Q: The target is a 2Fe-2S iron-sulfur cluster binding domain-containing protein from Eubacteriales.

Target sequence: MNDYRITDGATGEAFLCHSDENLLAAMRRSGKGPIKTGCFGGGCGVCKVRISDGRYHVFKKMSRAHISPEEEEQSIVLACCVKPLSNITLIKA

Starting nanobody, numbered sequentially along the chain: QVQLQESGGGLVQPGGSLRLSCAASGRTSSITNVSWFRQAPGKEREFVAVASWNGDSAFYADSVQGRFTVSRDDAKNTVYLQMNSLKPEDTAVYYCAINLRSPDGVVSTYWGQGTQVTVSA

Here is the predicted structure of the unmutated complex.
């Protein structure tokens, strides 16, 4: 199992995300990341992040009720639907 | 499979302007967005801007908002970064990067070689 470093691009804070772990789970475990505190209590569809750098897999279909095609084209994703394939930098959507 | 060529860097006085170009060639059909990053000596690479490849939206880092603008020429597969009101703090090597989405949902980034921008006080 590989661990990747996920960096908050605004603050420089970093946390680890396992290769088989989605980004939301890693943010919940560490308490870090560029999402609102209330997002940790919400469902998968409320935690949007922008991936500014890195390789990743959108392993779960993201509902168009939550992510527009234009948002997806700008690398905005639902954190619960993405697993890292490299070190990743996140910024607030 | 995709090749990137940046150009347009150089030396400029504070308050001046430069336009960077990022031309993509090769298999461009999978491109989702183009982004710009910069790296000053002794610092980590930082995000500057991202623009949709197929749509009209863009997003900017707070440090450049209002001064930098992304545009594109679809016929040339080229994205531009217009940099106005340049400051010494903008001095860096600027990189363009493209994001590609595969049919199975893997998103990968490809990087250009970088172009130097120097704003001398």
């Amino acid at each position: 199992m590989n661990d990747y470093r996920i960096t908050d691009g605004a603050t420089g804070e970093a946390f680890l995300c396992h290769s088989d772990e989605n980004l939301l789970a890693a943010m919940r475990r560490s308490g870090k990341g560029p999402i609102k505190t209330g997002c940790f209590g919400g469902g998968c569809g409320v935690c949007k992040v922008r991936i500014s750098d890195g390789r990743y897999h959108v392993f779960k279909k993201m509902s168009r009720a939550h992510i527009s095609p234009e948002e997806e084209e700008q690398s905005i994703v639902l954190a619960c639907c993405v697993k890292p394939l490299s070190n990743i930098t996140l910024i607030k959507a | 499979q995709v090749q990137l060529q940046e150009s347009g860097g150089g030396l400029v006085q504070p308050g001046g302007s430069l336009r960077l170009s990022c031309a993509a060639s090769g298999r461009t059909s999978s491109i989702t967005n183009v982004s710009w990053f910069r790296q000053a000596p002794g610092k980590e690479r930082e995000f500057v801007a991202v623009a949709s490849w197929n749509g009209d939206s863009a997003f900017y880092a707070d440090s450049v908002q209002g001064r930098f603008t992304v545009s594109r020429d679809d016929a040339k597969n080229t994205v531009y970064l217009q940099m106005n009101s340049l400051k010494p703090e903008d001095t860096a090597v600027y990189y363009c990067a493209i994001n590609l989405r595969s049919p199975d949902g893997v998103v990968s980034t490809y990087w250009g070689q970088g172009t130097q921008v120097t704003v001398s006080a």

A: Every structure and outcome here is a computer prediction, with nothing measured in a lab.

Q: The first swap in the binder is valine 106 to isoleucine, in the CDR3 loop. The valine rests against the target's Arg55, His57 and Leu85. How does this variant fare?

A: It scores about level with the starting design, which remains the baseline. Isoleucine keeps His57 and Leu85 but loses Arg55, while the binder's Phe59 and Asp62 pick up target Lys92. The site seems to accept an extra carbon without profiting from it.

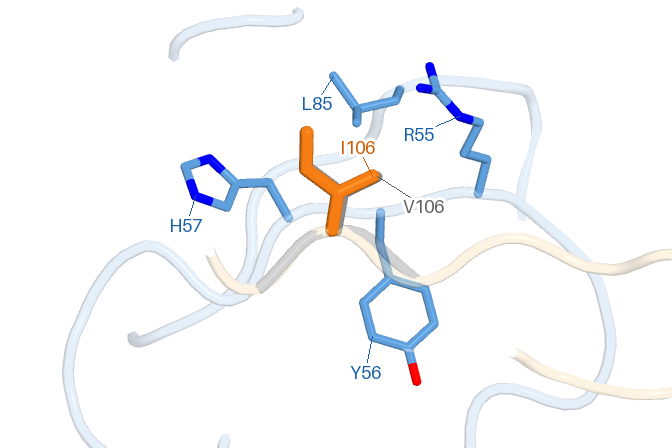
Valine 106 to isoleucine, with the old side chain in gray, the new one in orange, and target Arg55, Tyr56, His57 and Leu85 in blue. Throughout, dashed lines are the polar contacts of just the one model drawn; only those that persist from model to model count as bonds in the text.

Q: What about serine 57 to aspartate? This CDR2 serine lies against target Glu70 and Gln74 and hydrogen-bonds to both.

A: That scores far below the baseline, and no reliable binding arrangement is predicted. A likely cause is repulsion between the new negative charge and Glu70.

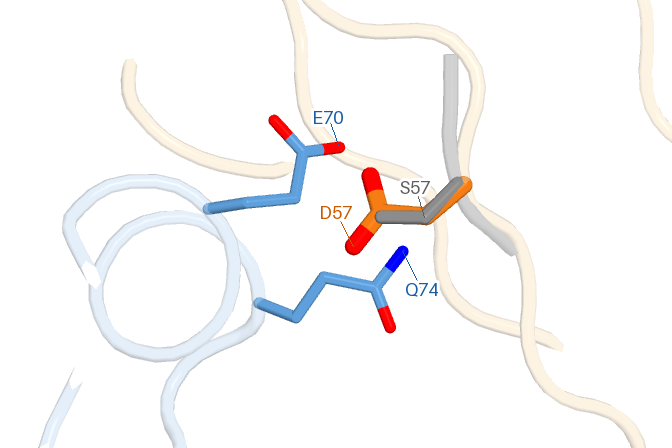
Serine 57 to aspartate, laid onto the earlier pose beside target Glu70 and Gln74.

Q: Also in CDR2, what does glycine 55 to proline do? The glycine's backbone hydrogen-bonds to target Glu73.

A: The variant scores below the baseline. The binder shifts, proline finds no lasting contact, and neighboring Asn54 also lets go of target Glu73. Proline lacks a backbone NH and restricts the chain's shape, either of which could upset this loop.

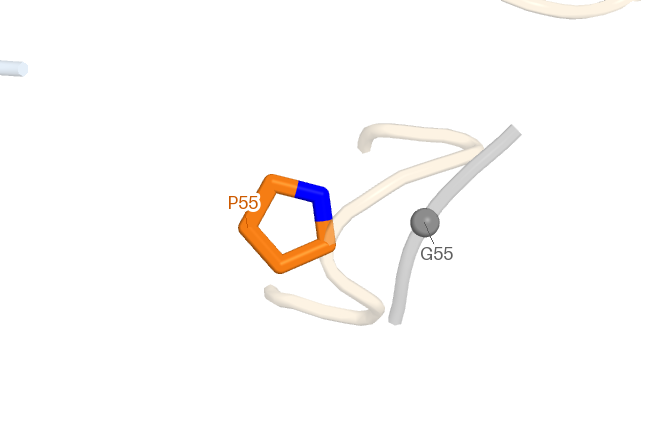
Glycine 55 to proline, with the old binder laid onto the new pose and no target residue near enough to draw.

Q: Suppose three CDR2 swaps come together: valine 50 to glycine, glycine 55 to asparagine and phenylalanine 59 to tryptophan. On the target, the valine grazes Arg50 and Gln74, the glycine bonds to Glu73, and the phenylalanine leans on Arg50 and Ile91.

A: Together they score far below the baseline, with no dependable placement on the target. A cavity at position 50, a stiffer loop or an oversized ring could each contribute, but this variant cannot separate them.

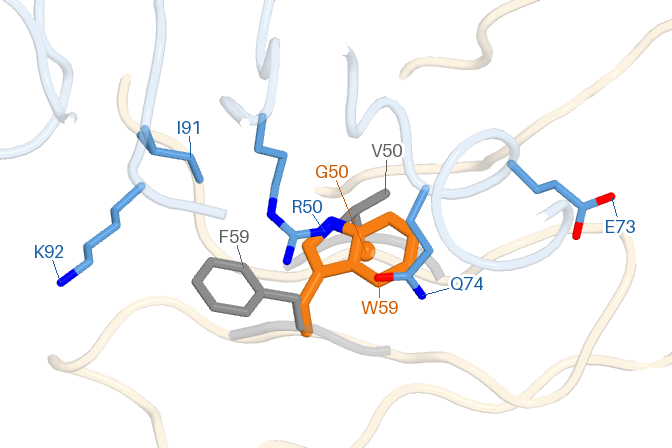
Phenylalanine 59 to tryptophan and valine 50 to glycine, laid onto the earlier pose with target Arg50, Glu73, Gln74, Ile91 and Lys92.

Q: And glycine 55 to asparagine alone, at that same backbone bond to target Glu73?

A: It scores below the baseline, though by less than the triple swap. Asparagine makes its own hydrogen bond to Glu73, but the binder's Asn54 loses its backbone bond there. The loop may need a shape that glycine adopts more easily.

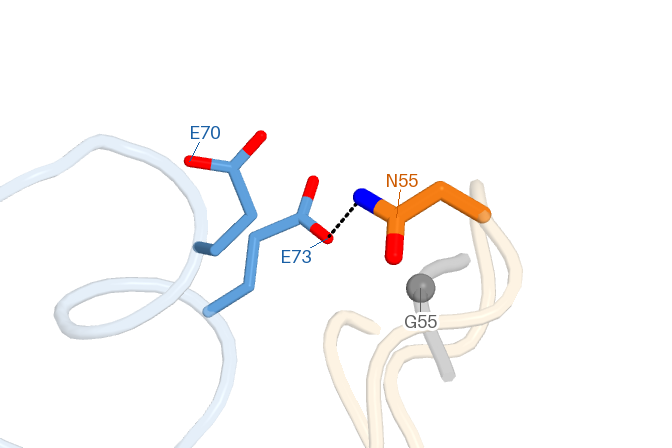
Glycine 55 to asparagine, near target Glu70 and Glu73.

Q: In CDR1, how does asparagine 33 to glutamine turn out? The asparagine hydrogen-bonds to target Ser75 and the backbone of Glu73.

A: This one scores far below the baseline, and the prediction cannot place the binder with confidence. Glutamine carries the same amide one carbon farther out, so the original bonds probably depend on the shorter reach.

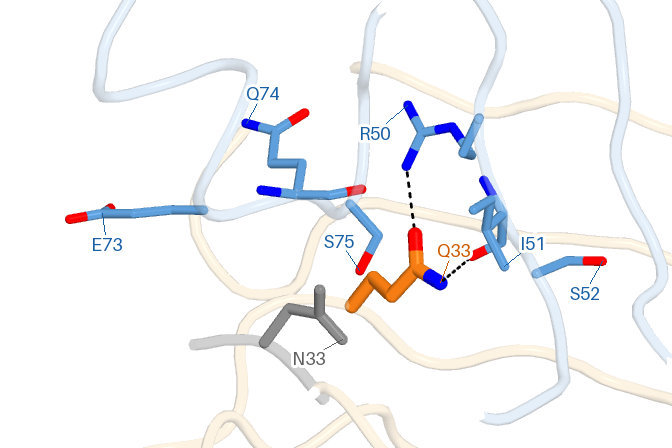
Asparagine 33 to glutamine, with target Arg50, Ile51, Ser52, Glu73, Gln74 and Ser75.

Q: What happens with glycine 55 to leucine, again where the backbone meets target Glu73?

A: Leucine scores far below the baseline. It settles against target Gln74 as the binder moves, while the binder's Asn33 loses both hydrogen bonds and Asn54 loses its backbone bond. The bulk appears to push the loops out of position, and new contacts elsewhere do not compensate.

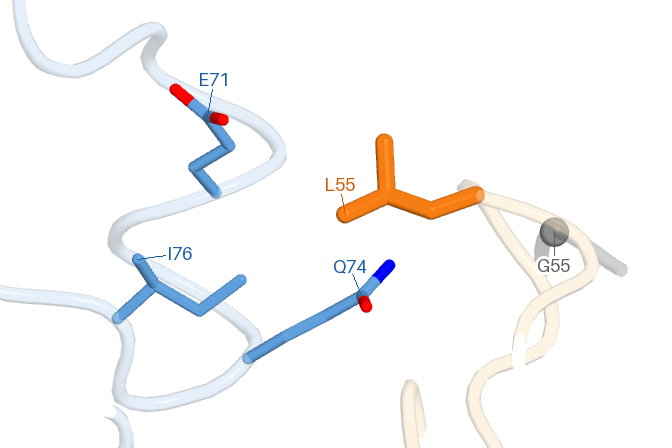
Glycine 55 to leucine, with the old binder laid onto the new pose beside target Glu71, Gln74 and Ile76.

Q: And glycine 55 to alanine, adding just a methyl group beside that bond?

A: It scores below the baseline, which is still the starting design. Alanine only brushes target Glu70 and Glu73, and the backbone bond is gone. With four different replacements falling short, glycine's small size or backbone freedom is probably what matters.

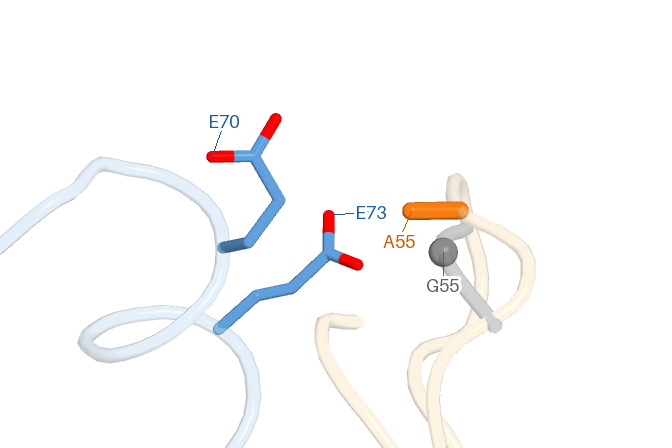
Glycine 55 to alanine, near target Glu70 and Glu73.

Q: Another variant combines isoleucine 31 to leucine in CDR1 with asparagine 99 to leucine and serine 108 to aspartate in CDR3. The isoleucine has no regular partner, the asparagine grazes target Ser75, and the serine lies against target Arg55.

A: The combination scores above the baseline and replaces it, so all three swaps carry forward. Leu31 still has no steady contact, Leu99 presses on target Ser52, and Asp108 sits against target Arg55. The binder also shifts: its Thr32 trades target Glu73 for a backbone bond to Arg50, and its Asn54 loses its bonds to Glu73. Better nonpolar packing and charge pairing are both plausible, but no single swap can take the credit.

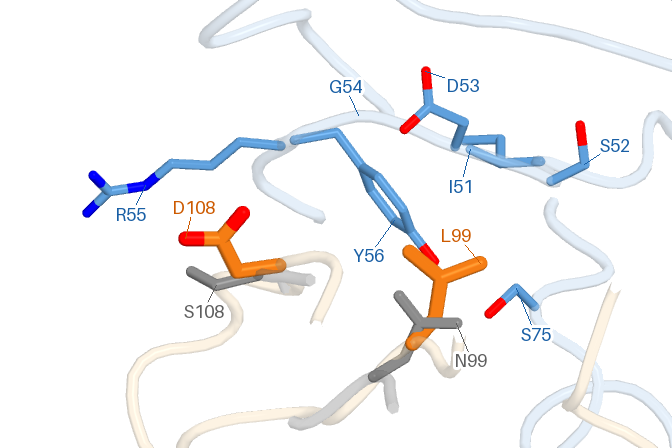
Asparagine 99 to leucine and serine 108 to aspartate, with target Ile51, Ser52, Asp53, Gly54, Arg55, Tyr56 and Ser75.

Q: From there, what of serine 35 to valine, valine 50 to isoleucine and aspartate 108 to arginine, one in each CDR? The serine skims target Ser52, while the valine and aspartate rest on target Arg50 and Arg55, respectively.

A: These score far below the new baseline and yield no trustworthy pose. Arginine may repel Arg55, and the two larger nonpolar side chains may crowd the interface, though their effects cannot be told apart.

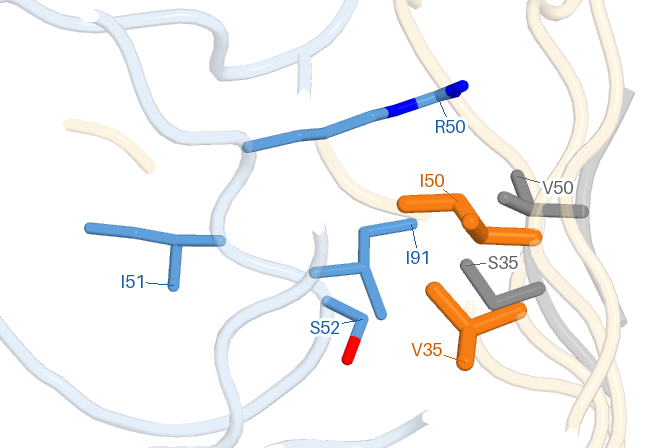
Valine 50 to isoleucine and serine 35 to valine, laid onto the earlier pose with target Arg50, Ile51, Ser52 and Ile91.

Q: How about serine 52 to glycine in the binder's CDR2? Since the shift, this serine has no consistent contact with the target.

A: Glycine scores above the baseline and is kept. It only grazes target Arg50, but the binder's Ser57 gains hydrogen bonds to target Arg50 and Gln74, and its Thr32 gains one to the backbone of target Glu73. Removing the side chain probably lets nearby residues settle closer.

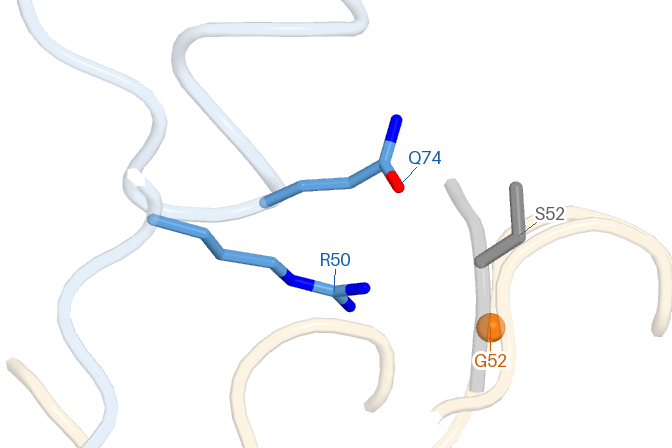
Serine 52 to glycine, beside target Arg50 and Gln74.

Q: What does serine 57 to asparagine do, now that the serine bonds to target Gln74 and, through its backbone, to Arg50?

A: It scores about the same as the baseline, so serine stays. Asparagine preserves both bonds, suggesting that either small, neutral polar side chain serves in this pose.

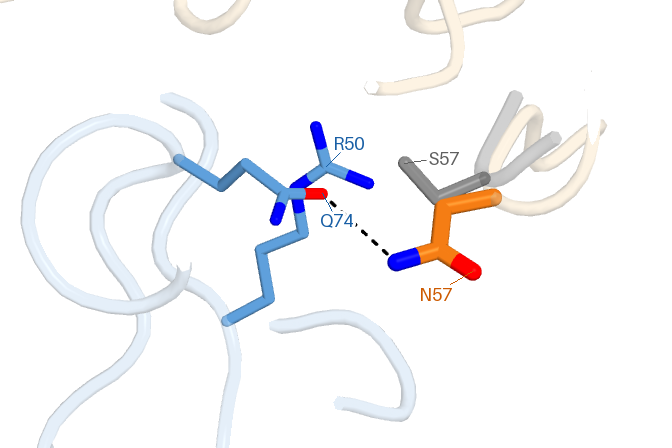
Serine 57 to asparagine, beside target Arg50 and Gln74.

Q: And threonine 28 to isoleucine, at a CDR1 position with no stable target contact?

A: The variant scores below the baseline. Isoleucine makes no stable contact either, yet the binder's Thr32 loses its bond to the backbone of target Glu73. An indirect change in loop shape is possible, but contacts at position 28 do not explain the result.

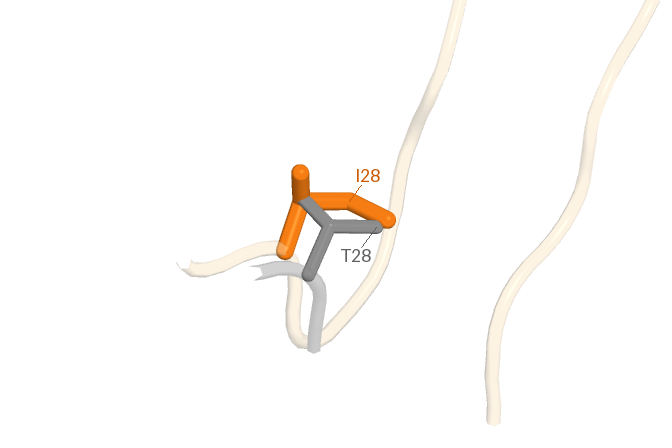
Threonine 28 to isoleucine, with no target residue near enough to draw.

Q: In CDR3, what comes of aspartate 104 to isoleucine? The aspartate makes only glancing contact with target His57.

A: That scores below the baseline. Isoleucine touches His57 just as lightly, and the binder's Val106 loses its packing there, although its Trp53 gains target Gln74. Aspartate may suit the bend of the loop better than a branched, oily residue does.

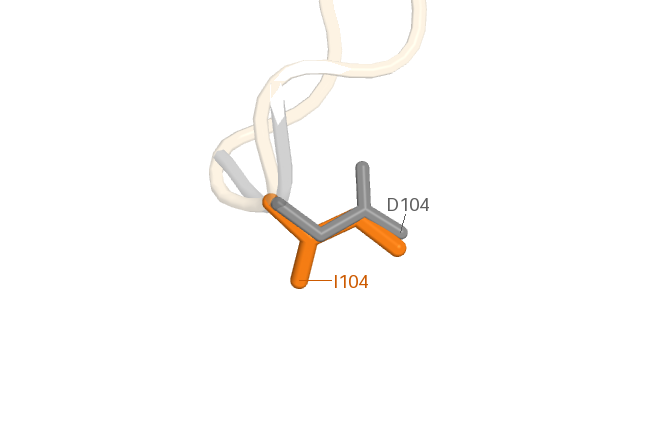
Aspartate 104 to isoleucine, with no target residue close enough to show.

Q: Then consider leucine 99 to glutamate. In the baseline, this leucine nestles against target Ile51, Ser52 and Asp53.

A: Glutamate scores far below the baseline. It hydrogen-bonds to target Tyr56, Ser75 and the backbone of Asp53, but the binder's Thr32 loses both its bonds and its Trp53 leaves target Glu70. Burying a negative charge near Asp53 probably costs more than the new bonds return.

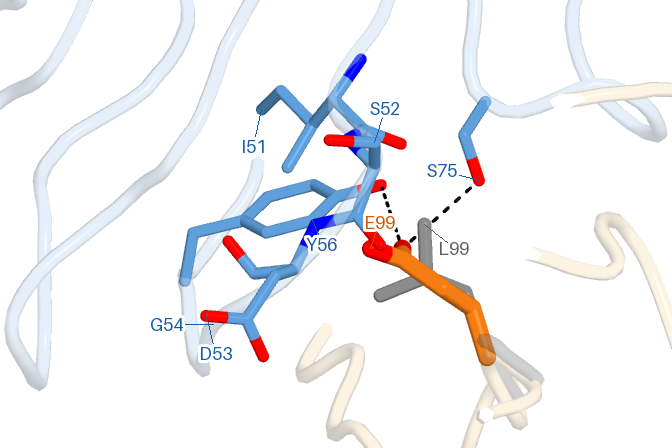
Leucine 99 to glutamate, among target Ile51, Ser52, Asp53, Gly54, Tyr56 and Ser75.

Q: What about glycine 105 to asparagine? This CDR3 glycine forms a backbone-to-backbone hydrogen bond with target Val58.

A: It scores above the baseline and becomes the new one. Asparagine keeps the backbone bond and adds packing against Val58, while the binder's Trp53 gains contact with target Gln74. There seems to be room here for a side chain that adds contact without disturbing the backbone pairing.

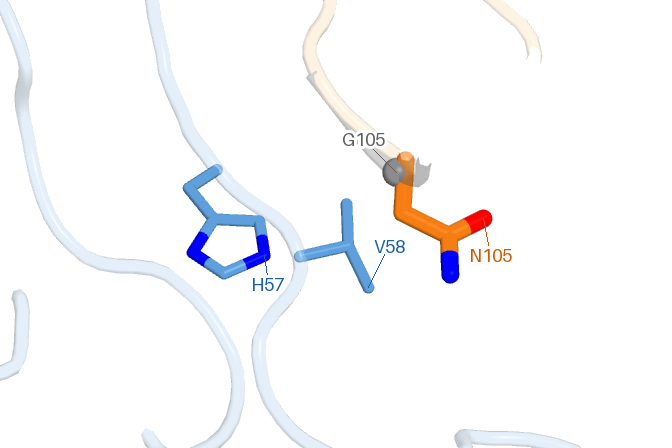
Glycine 105 to asparagine, beside target His57 and Val58.

Q: How does aspartate 108 to glutamine fare? The aspartate now lies against target Arg55 and forms a salt bridge with it.

A: The two score roughly level, and the baseline keeps aspartate. Glutamine retains the packing without the salt bridge, and target Asp53 gains a hydrogen bond from binder Thr109 while losing contact with Leu99. The charge pair thus appears dispensable, or its loss is offset.

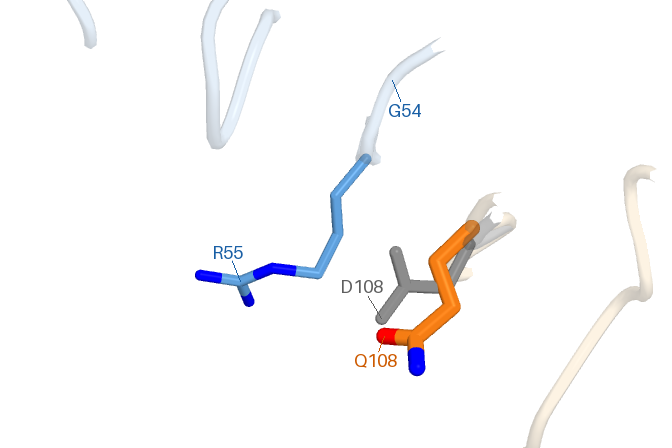
Aspartate 108 to glutamine, beside target Gly54 and Arg55.

Q: And leucine 99 to isoleucine, where the leucine meets target Ile51, Ser52 and Asp53?

A: Isoleucine scores far below the baseline. It keeps Ile51 and Ser52 but touches target Ser75 in place of Asp53. The binder's Ser57 loses both hydrogen bonds, and its Thr109 no longer rests on Asp53. Since the two side chains are equal in size, branching next to the backbone probably spoils the fit.

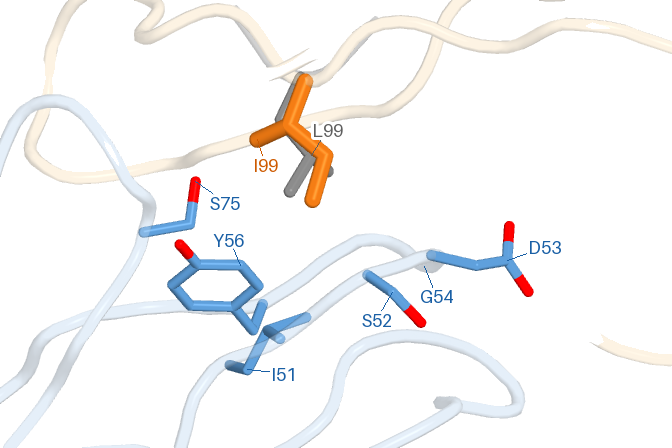
Leucine 99 to isoleucine, among target Ile51, Ser52, Asp53, Gly54, Tyr56 and Ser75.

Q: What does asparagine 33 to threonine do? In the current pose, this CDR1 asparagine only skims target Glu73, Gln74 and Ser75.

A: It scores below the baseline. Threonine brushes target Arg50, Glu73 and Gln74, and the binder's Thr32 loses its backbone bond to Arg50. Asparagine may help position the loop even when its own contacts are faint.

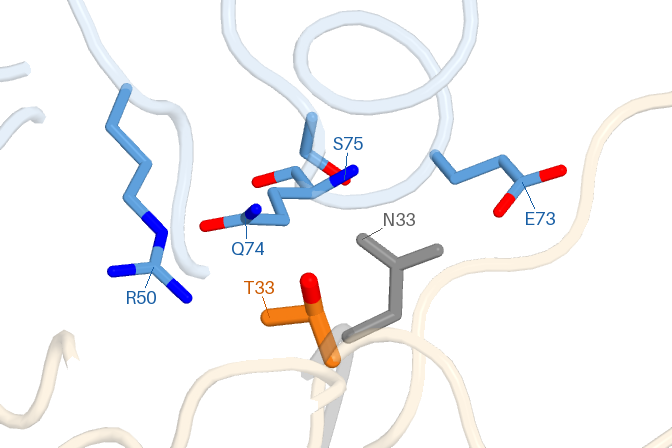
Asparagine 33 to threonine, with target Arg50, Glu73, Gln74 and Ser75.

Q: Which design is best overall?

A: It is the one carrying isoleucine 31 to leucine, serine 52 to glycine, asparagine 99 to leucine, glycine 105 to asparagine and serine 108 to aspartate. It scores far above the starting design, and its interface is predicted with confidence.

Its sequence: QVQLQESGGGLVQPGGSLRLSCAASGRTSSLTNVSWFRQAPGKEREFVAVAGWNGDSAFYADSVQGRFTVSRDDAKNTVYLQMNSLKPEDTAVYYCAILLRSPDNVVDTYWGQGTQVTVSA

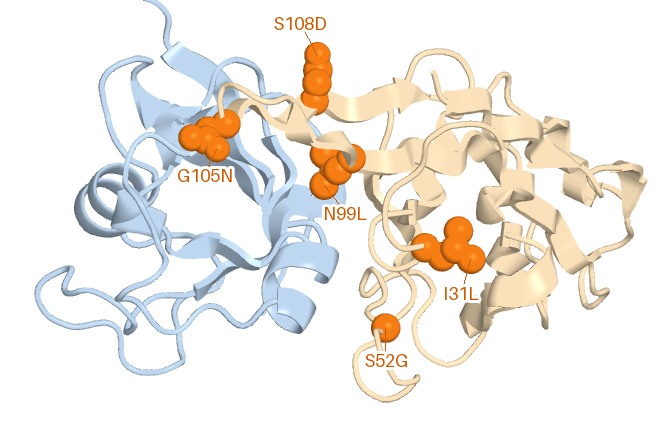
The whole final complex, with the target in pale blue, the binder in pale orange and the side chains that differ from the start as orange spheres.

Q: So what does this target want from a binder?

A: The predictions favor a CDR3 that pairs backbone to backbone with the target, with binder positions 105, 107 and 109 meeting Val58, Tyr56 and Gly54. Asparagine at 105 adds packing, and leucine at 99 suits the target's Ile51 to Asp53 stretch far better than isoleucine or glutamate. Position 106 accepts valine or isoleucine, and 108 accepts aspartate or glutamine.

In the other loops, they favor hydrogen bonds from the binder's Thr32, Ala51 and Ser57 to the target patch of Arg50, Glu73 and Gln74, with binder Trp53 packed alongside. That goes with glycine at 52, asparagine at 33 and a small, neutral polar residue at 57. The binder's aromatic Phe37, Phe47, Phe59 and Trp111 cover the surface around target Ser52, Asp53 and Ile91, though no variant isolates their contribution.

The predictions argue against negative charge at 57 or 99, near the target's acidic residues, and against isoleucine at 28 or 104. They also discourage replacing glycine 55, at least in the starting pose. A new contact looks most useful when the hydrogen bonds around it survive.